# Substitutions in a minibinder against a Bacillus phage head closure protein

The target is a phage head closure protein from Bacillus.

Target sequence: MNPAEFNTRITIFKVQNQKDPKTKLPTKTTEFLTKTWAEVIDTSAKMFLQAAAAHLEYATLIKIPYIRNVKIKSGYEVEFEGIMYTIELVKPDLKTKKSIILQCKEVV

Starting binder sequence: SDVENMSPGAKAARKAELIAELRALRALRLKLWRRDASLLDQIDAIEKEGGGDQGRKAELQRQYQATFAQIVKNRNAIYRTQAMIKALN

Here is the predicted structure of the unmutated complex.
Amino acid sequence: MNPAEFNTRITIFKVQNQKDPKTKLPTKTTEFLTKTWAEVIDTSAKMFLQAAAAHLEYATLIKIPYIRNVKIKSGYEVEFEGIMYTIELVKPDLKTKKSIILQCKEVV
Amino acid sequence: SDVENMSPGAKAARKAELIAELRALRALRLKLWRRDASLLDQIDAIEKEGGGDQGRKAELQRQYQATFAQIVKNRNAIYRTQAMIKALN
Repeated sequence: MNPAEFNTRITIFKVQNQKDPKTKLPTKTTEFLTKTWAEVIDTSAKMFLQAAAAHLEYATLIKIPYIRNVKIKSGYEVEFEGIMYTIELVKPDLKTKKSIILQCKEVV
Repeated sequence: SDVENMSPGAKAARKAELIAELRALRALRLKLWRRDASLLDQIDAIEKEGGGDQGRKAELQRQYQATFAQIVKNRNAIYRTQAMIKALN
């Protein structure tokens, strides 16, 4: 793992479904889970051909160091530079034990 | 619920109001993110200068904590507003 590649701050939120007590509508609530440095693999036009070859053309990949005692799950959210993402898949790299890849989709 | 009793015109007007509110909440989200980053950069700068003014660092940390509390409240307001819009569909 190269710490210099983790140059973007992100915030990860735990997300829980619940019923809003005032409106009685199903909603979500968030709470802080962790803040960490990350490498964001941008799906911009310049990166599109590389992502398409890896079948990632519609996902944003966010690489973070492994964080001991923090469980990151699908359905949690990431905020990075004011943009919100939903974590669709968590891919731990068990061979290196140094990083986790979050496959994310931007939330509108 | 009250939504079940609304006319189509009333639903459309209420939805438009909620969409405008959601836009404002998203704009606030960007401002809060910029403030969060600015405060962290200022704290990091003081630490790199060998600690610097302890009073200034403590004040910046207090402002950071307050800003982060606002970020959490803003995210929850966005979710609530989105749920209300969805209920009007």

Every structure and binding outcome below is a prediction from a modeled interface, not a measurement.

## Side chains along binder helices 1 and 2

Carrying R26L in helix 1, the binder is predicted to interact with the target more weakly than the starting design, which serves as the reference until a mutant surpasses it. Leucine removes a positive charge and the ability to form side-chain hydrogen bonds. Neither design has a reliably placed interface, so the loss cannot be traced to a contact.

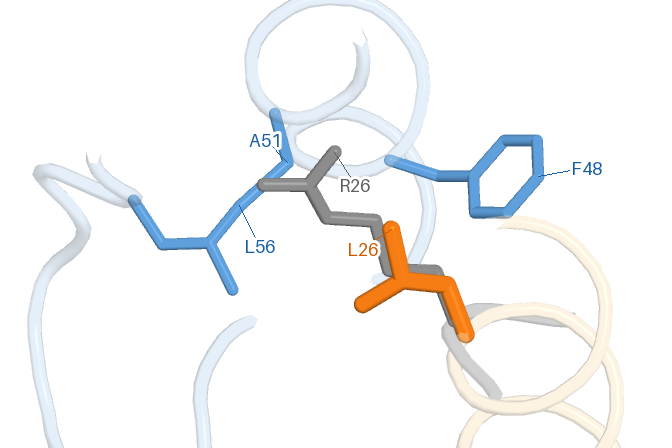
R26L near target F48, A51 and L56, with the reference laid onto the mutant's pose, the old side chain in gray, the new one in orange and target residues in blue. These views use one predicted model apiece and draw its polar contacts as dashes; the text goes by what most predictions agree on, which may be fewer bonds.

If the binder takes on I71W in helix 2, its engagement with the target is expected to be impaired. A broad indole ring may be harder to accommodate than isoleucine, although both complexes are too uncertain to demonstrate a clash.

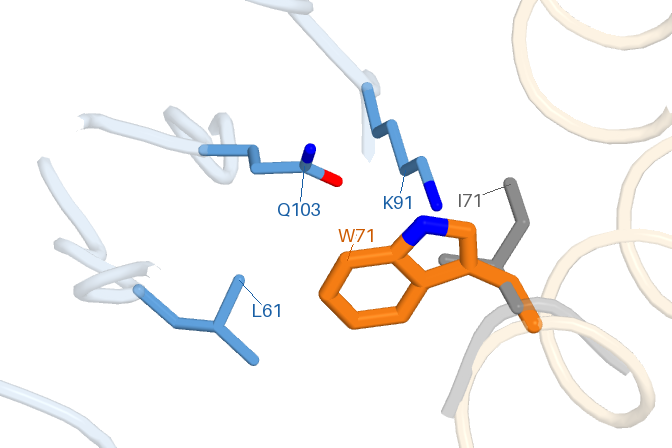
I71W with target L61, K91 and Q103, the reference superposed on the mutant.

The computed binding verdict for R75H with R80L is unfavorable. Helix 2 gives up arginines for a mostly neutral histidine and a nonpolar leucine. Without a dependable binding geometry, neither substitution can be singled out.

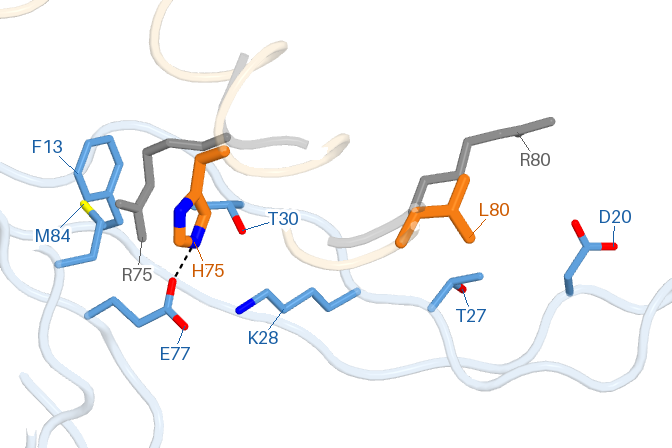
R75H and R80L with target F13, T27, T30, E77 and M84.

With R75Y and M84K, the binder forms a weaker predicted interaction than the reference. The pair moves a positive charge along helix 2 and leaves an aromatic ring at position 75. Keeping the net charge appears insufficient, but no trustworthy contacts show why.

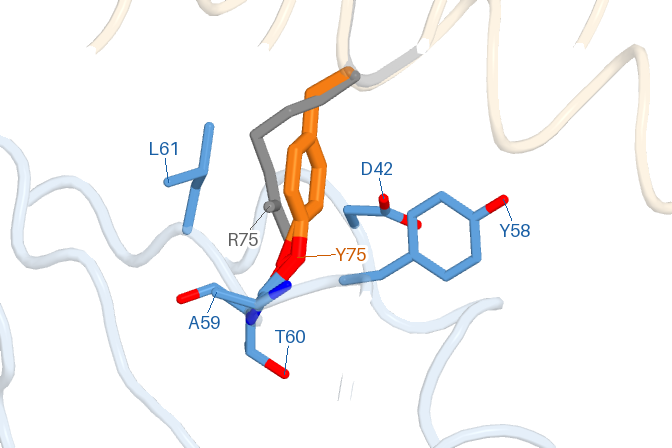
R75Y with target D42, Y58 and L61, the reference superposed on the mutant.

Introducing W33H and R80D is expected to impair engagement. Helix 1 receives a smaller, more polar ring, and helix 2 undergoes a charge reversal. The binder's placement remains unresolved, and either change could be responsible.

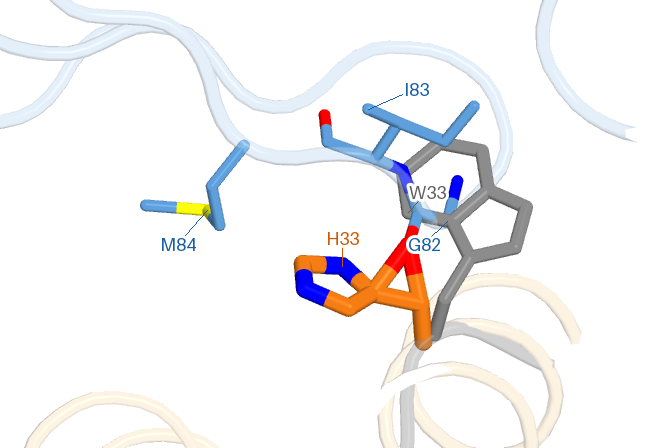
W33H with target G82, I83 and M84, the reference superposed on the mutant.

For R26S with F68K, the verdict is worsened predicted binding. A short hydroxyl side chain replaces arginine in helix 1, while a charged one replaces phenylalanine in helix 2. Lost nonpolar surface is a possible cause, which these uncertain models cannot confirm.

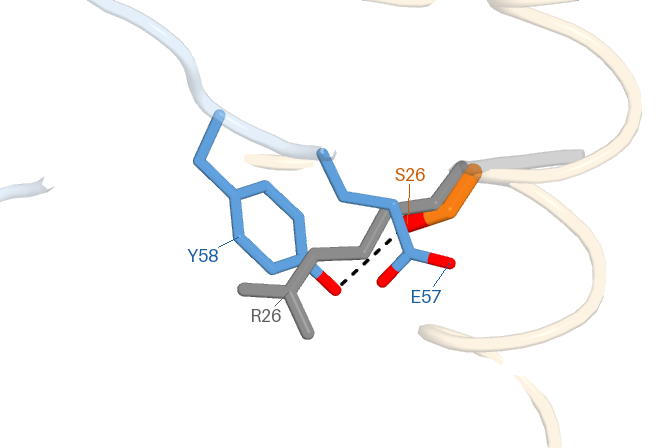
R26S with target E57 and Y58, the reference superposed on the mutant.

Carrying R29L, the binder roughly matches the reference in predicted binding. This helix 1 charge seems dispensable in the starting background, where neither design settles into a clear orientation. The substitution is not kept.

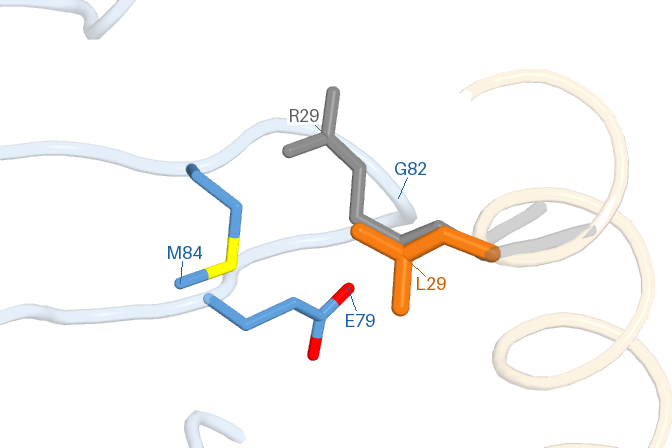
R29L with target E79, G82 and M84.

If the binder takes on L40Y and R75L, engagement is predicted to suffer. Helix 1 gains an aromatic ring and helix 2 loses a charge, again without a reliable interface. Each mutant so far that removes the charge at binder position 75 fares worse, suggesting a role for it, though each also carries another substitution.

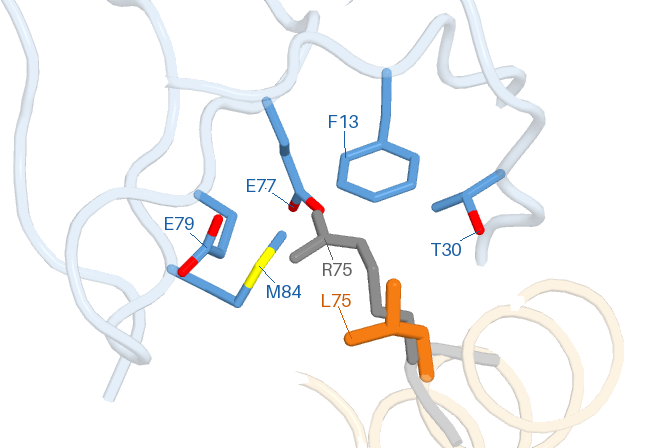
R75L with target F13, T30, E77, E79 and M84.

The modeled verdict on R26W with V72Q is weaker binding. Tryptophan adds bulk to helix 1 and glutamine adds polarity to helix 2, but the contacts are too doubtful to explain the result. The starting design remains the reference.

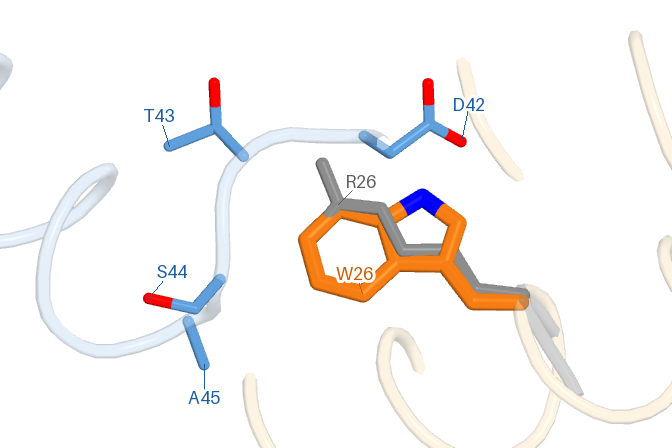
R26W with target D42, T43, S44 and A45, the reference superposed on the mutant.

## The strand surface around target F13, T30 and E77

Carrying W33F and F68L, the binder forms a far stronger predicted interaction than the reference. The complex now has a well-defined arrangement. Binder F33, in helix 1, rests against target F13, E79, G82 and M84, while binder L68, in helix 2, meets target F32.

Both substitutions reduce size while retaining hydrophobic character, which plausibly lets the helices lie closer to the target's strands and still cover their nonpolar side chains. This mutant does not separate the two contributions. It becomes the reference.

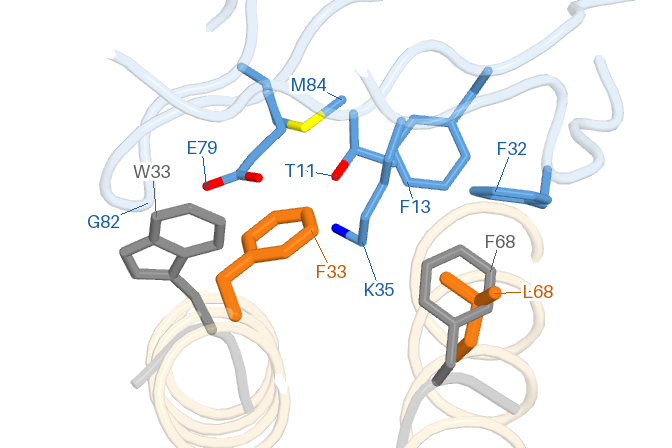
W33F and F68L with target F13, F32, E79, G82 and M84.

If the binder also takes on R75K, its engagement is expected to be greatly enhanced. The arginine lies against target T30 and M84 and forms a salt bridge with target E77. Lysine keeps the bridge and the T30 contact but leans on target F13 instead of M84.

Other contacts shift too. Binder L30 reaches target G82, binder Y79 reaches target T29, and binder N76 exchanges packing against T29 for a hydrogen bond to it. A salt bridge between binder D41 and target R9 disappears. The slimmer lysine may supply the same charge while allowing a better overall fit, and R75K is carried forward.

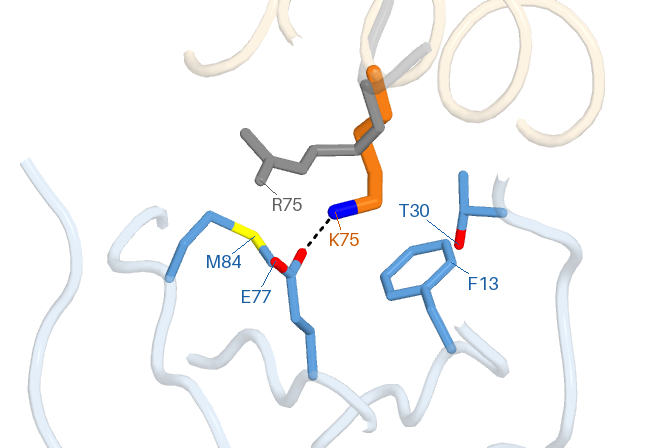
R75K with target F13, T30, E77 and M84.

The computed verdict for Y79E with A83M is much worse binding. In the reference, binder Y79 lies along target K28, T29 and T30, hydrogen bonds to target E77 and makes a backbone hydrogen bond with target T27. Binder A83, one turn further along helix 2, also touches T27.

The mutant can no longer be placed with confidence. Glutamate lacks the ring and could repel target E77, while methionine could crowd target T27; either may account for the loss.

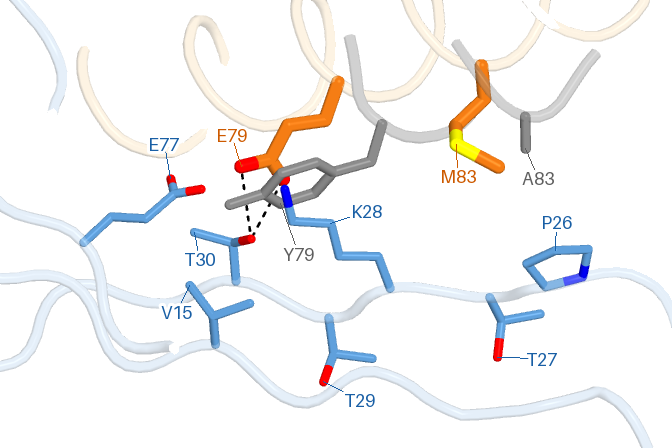
Y79E and A83M with target T27, K28, T29, T30 and E77.

With V72N in helix 2, the predicted interaction is far weaker than that of the reference. Valine sits against target T30 and E31. Asparagine retains E31, loses T30 and forms a hydrogen bond to the backbone of target F32. That bond apparently fails to repay the lost packing and the cost of removing water from a polar amide. Valine stays.

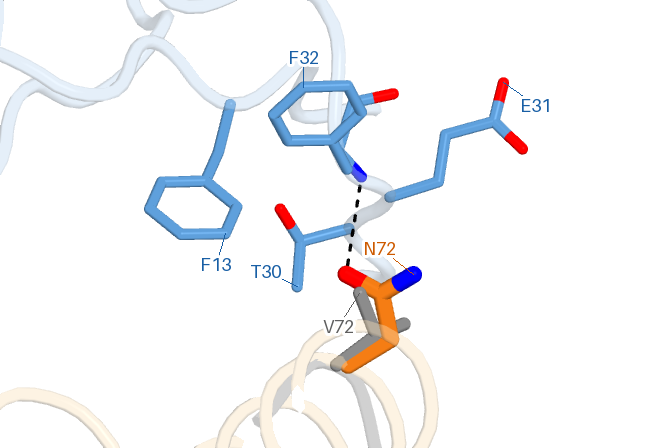
V72N with target F13, T30, E31 and F32.

## The region of target R9, F32 and K35

If the binder takes on D44L in helix 1, its engagement is expected to be preserved. Aspartate forms a salt bridge with target R9, whereas leucine only grazes that residue. The bridge thus seems to contribute little, as is common for ion pairs that compete with water. The reference is unchanged.

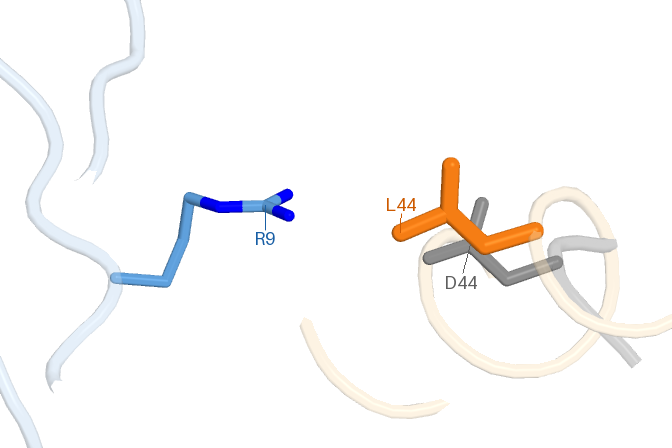
D44L with target R9.

For L68F, the verdict is worsened predicted binding. Binder L68 contacts target F32, and the restored phenylalanine reaches target T11 and F13 as well, but binder V72 loses its contact with target E31. The larger ring may disturb the seating of helix 2 despite touching more of the target. This reversion supports a benefit from leucine itself, at least in this background, and L68 is retained.

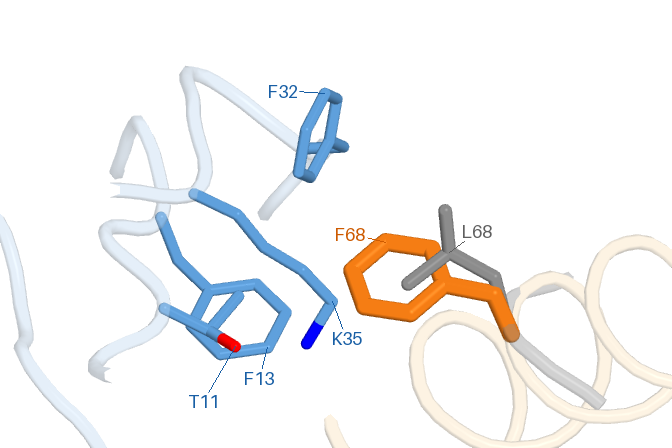
L68F with target T11, F13, F32 and K35.

Carrying L40D and Y64E, the binder forms a stronger predicted interaction than the reference. Binder L40 in helix 1 and Y64 in helix 2 both rest against target K35. Their acidic replacements maintain that contact and each adds a salt bridge to the lysine. Binder L68 also comes to touch K35, while binder R26 loses a hydrogen bond to the backbone of target V108 and binder D44 loses its bridge to target R9.

Charge complementarity around target K35 probably outweighs these losses, although neither substitution can be credited alone. Both enter the reference.

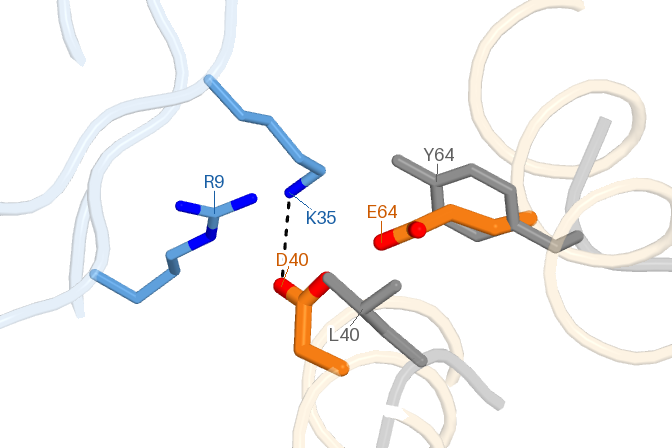
L40D and Y64E with target R9 and K35.

## Contacts across the sheet, from target M84 to T29 and W37

Adding R29K and K75E is predicted to impair engagement severely. In the reference, binder R29 lies against target M84, and binder K75 touches target F13 and T30 while pairing with E77. The mutant has no reliable bound arrangement. Repulsion between the new glutamate and target E77 is a reasonable explanation, consistent with the other mutants lacking a positive charge at position 75, but R29K may also contribute.

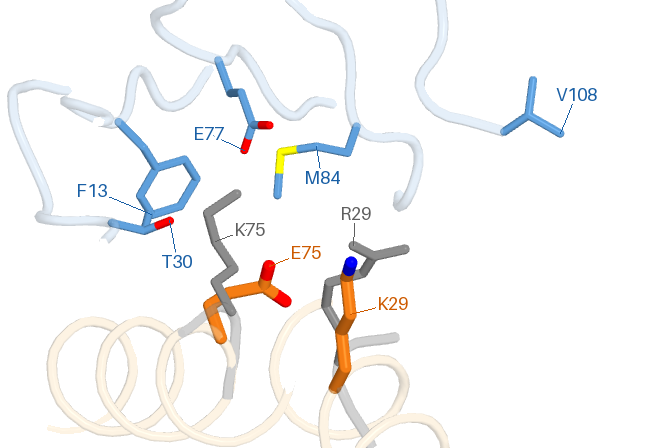
K75E and R29K with target F13, T30, E77, M84 and V108.

The computed binding verdict for D44M with N76S is steady. In helix 1, methionine packs against target W37, which aspartate only brushes. In helix 2, serine gives up asparagine's hydrogen bonds to target T29 and the T30 backbone, keeping only marginal contact with T30. Binder D40 gains a salt bridge to target R9, while binder L68 and Y79 lose contact with target K35 and T29, respectively.

The gains and losses may cancel, or each may be small. Neither substitution is kept.

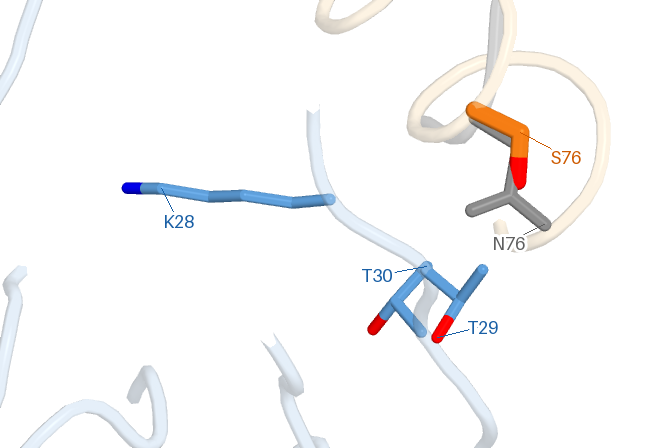
N76S with target K28, T29 and T30.

Carrying R29K and D36L in helix 1, the binder forms a far weaker predicted interaction than the reference. Lysine at position 29 still meets target M84. Binder D36, however, forms a salt bridge with target K35, and its leucine replacement merely skims target T11. Binder F33 loses target G82 and binder L68 loses target K35, although binder D40 gains contact with target R9.

The missing salt bridge is a plausible cause. However, R29K appears in both this mutant and the K75E mutant and is never examined alone, so it cannot be assumed harmless. The reference stands.

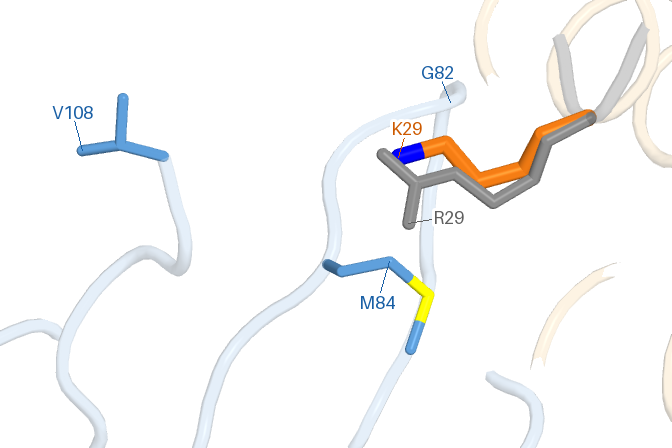
R29K with target G82, M84 and V108.

## The interface as a whole

The best design overall carries W33F, L40D, Y64E, F68L and R75K. Its predicted binding is far better than that of the starting design, and its interface is modeled with confidence.

Final binder sequence: SDVENMSPGAKAARKAELIAELRALRALRLKLFRRDASLDDQIDAIEKEGGGDQGRKAELQRQEQATLAQIVKNKNAIYRTQAMIKALN

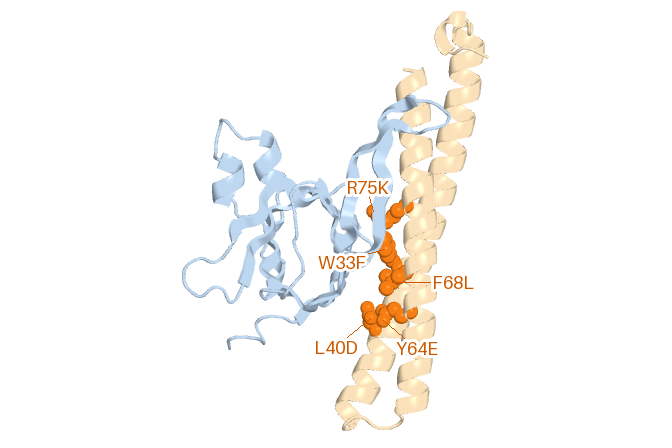
The final complex, with the target in pale blue, the binder in pale orange and side chains that differ from the start as orange spheres.

The predictions favor a pair of helices that cover the target's strands with hydrophobic side chains of moderate size. Binder F33 covers target F13, E79, G82 and M84, flanked by binder R29 and L30. On helix 2, L68, I71 and V72 fit the surface around target F13 and F32. Further along, binder Y79 supplies both a ring and hydrogen bonding, lying along target K28 to T30 and reaching E77, while binder A83 and A87 meet target T27 and L25.

Around this center, the models favor specifically placed charges: lysine rather than arginine at binder position 75, opposite target E77, and acidic residues at binder positions 36, 40 and 64, around target K35. Binder position 44 appears tolerant.

The single substitutions argue against a polar amide at binder position 72, extra aromatic bulk at 68 and, with less structural support, tryptophan at 71 or leucine at 26. The paired substitutions add caution about acids at binder positions 75 and 79, near target E77, and about removing binder D36 or placing lysine at 29. Overall, the predictions reward close fit and complementary charge more consistently than a larger side chain or an added hydrogen bond.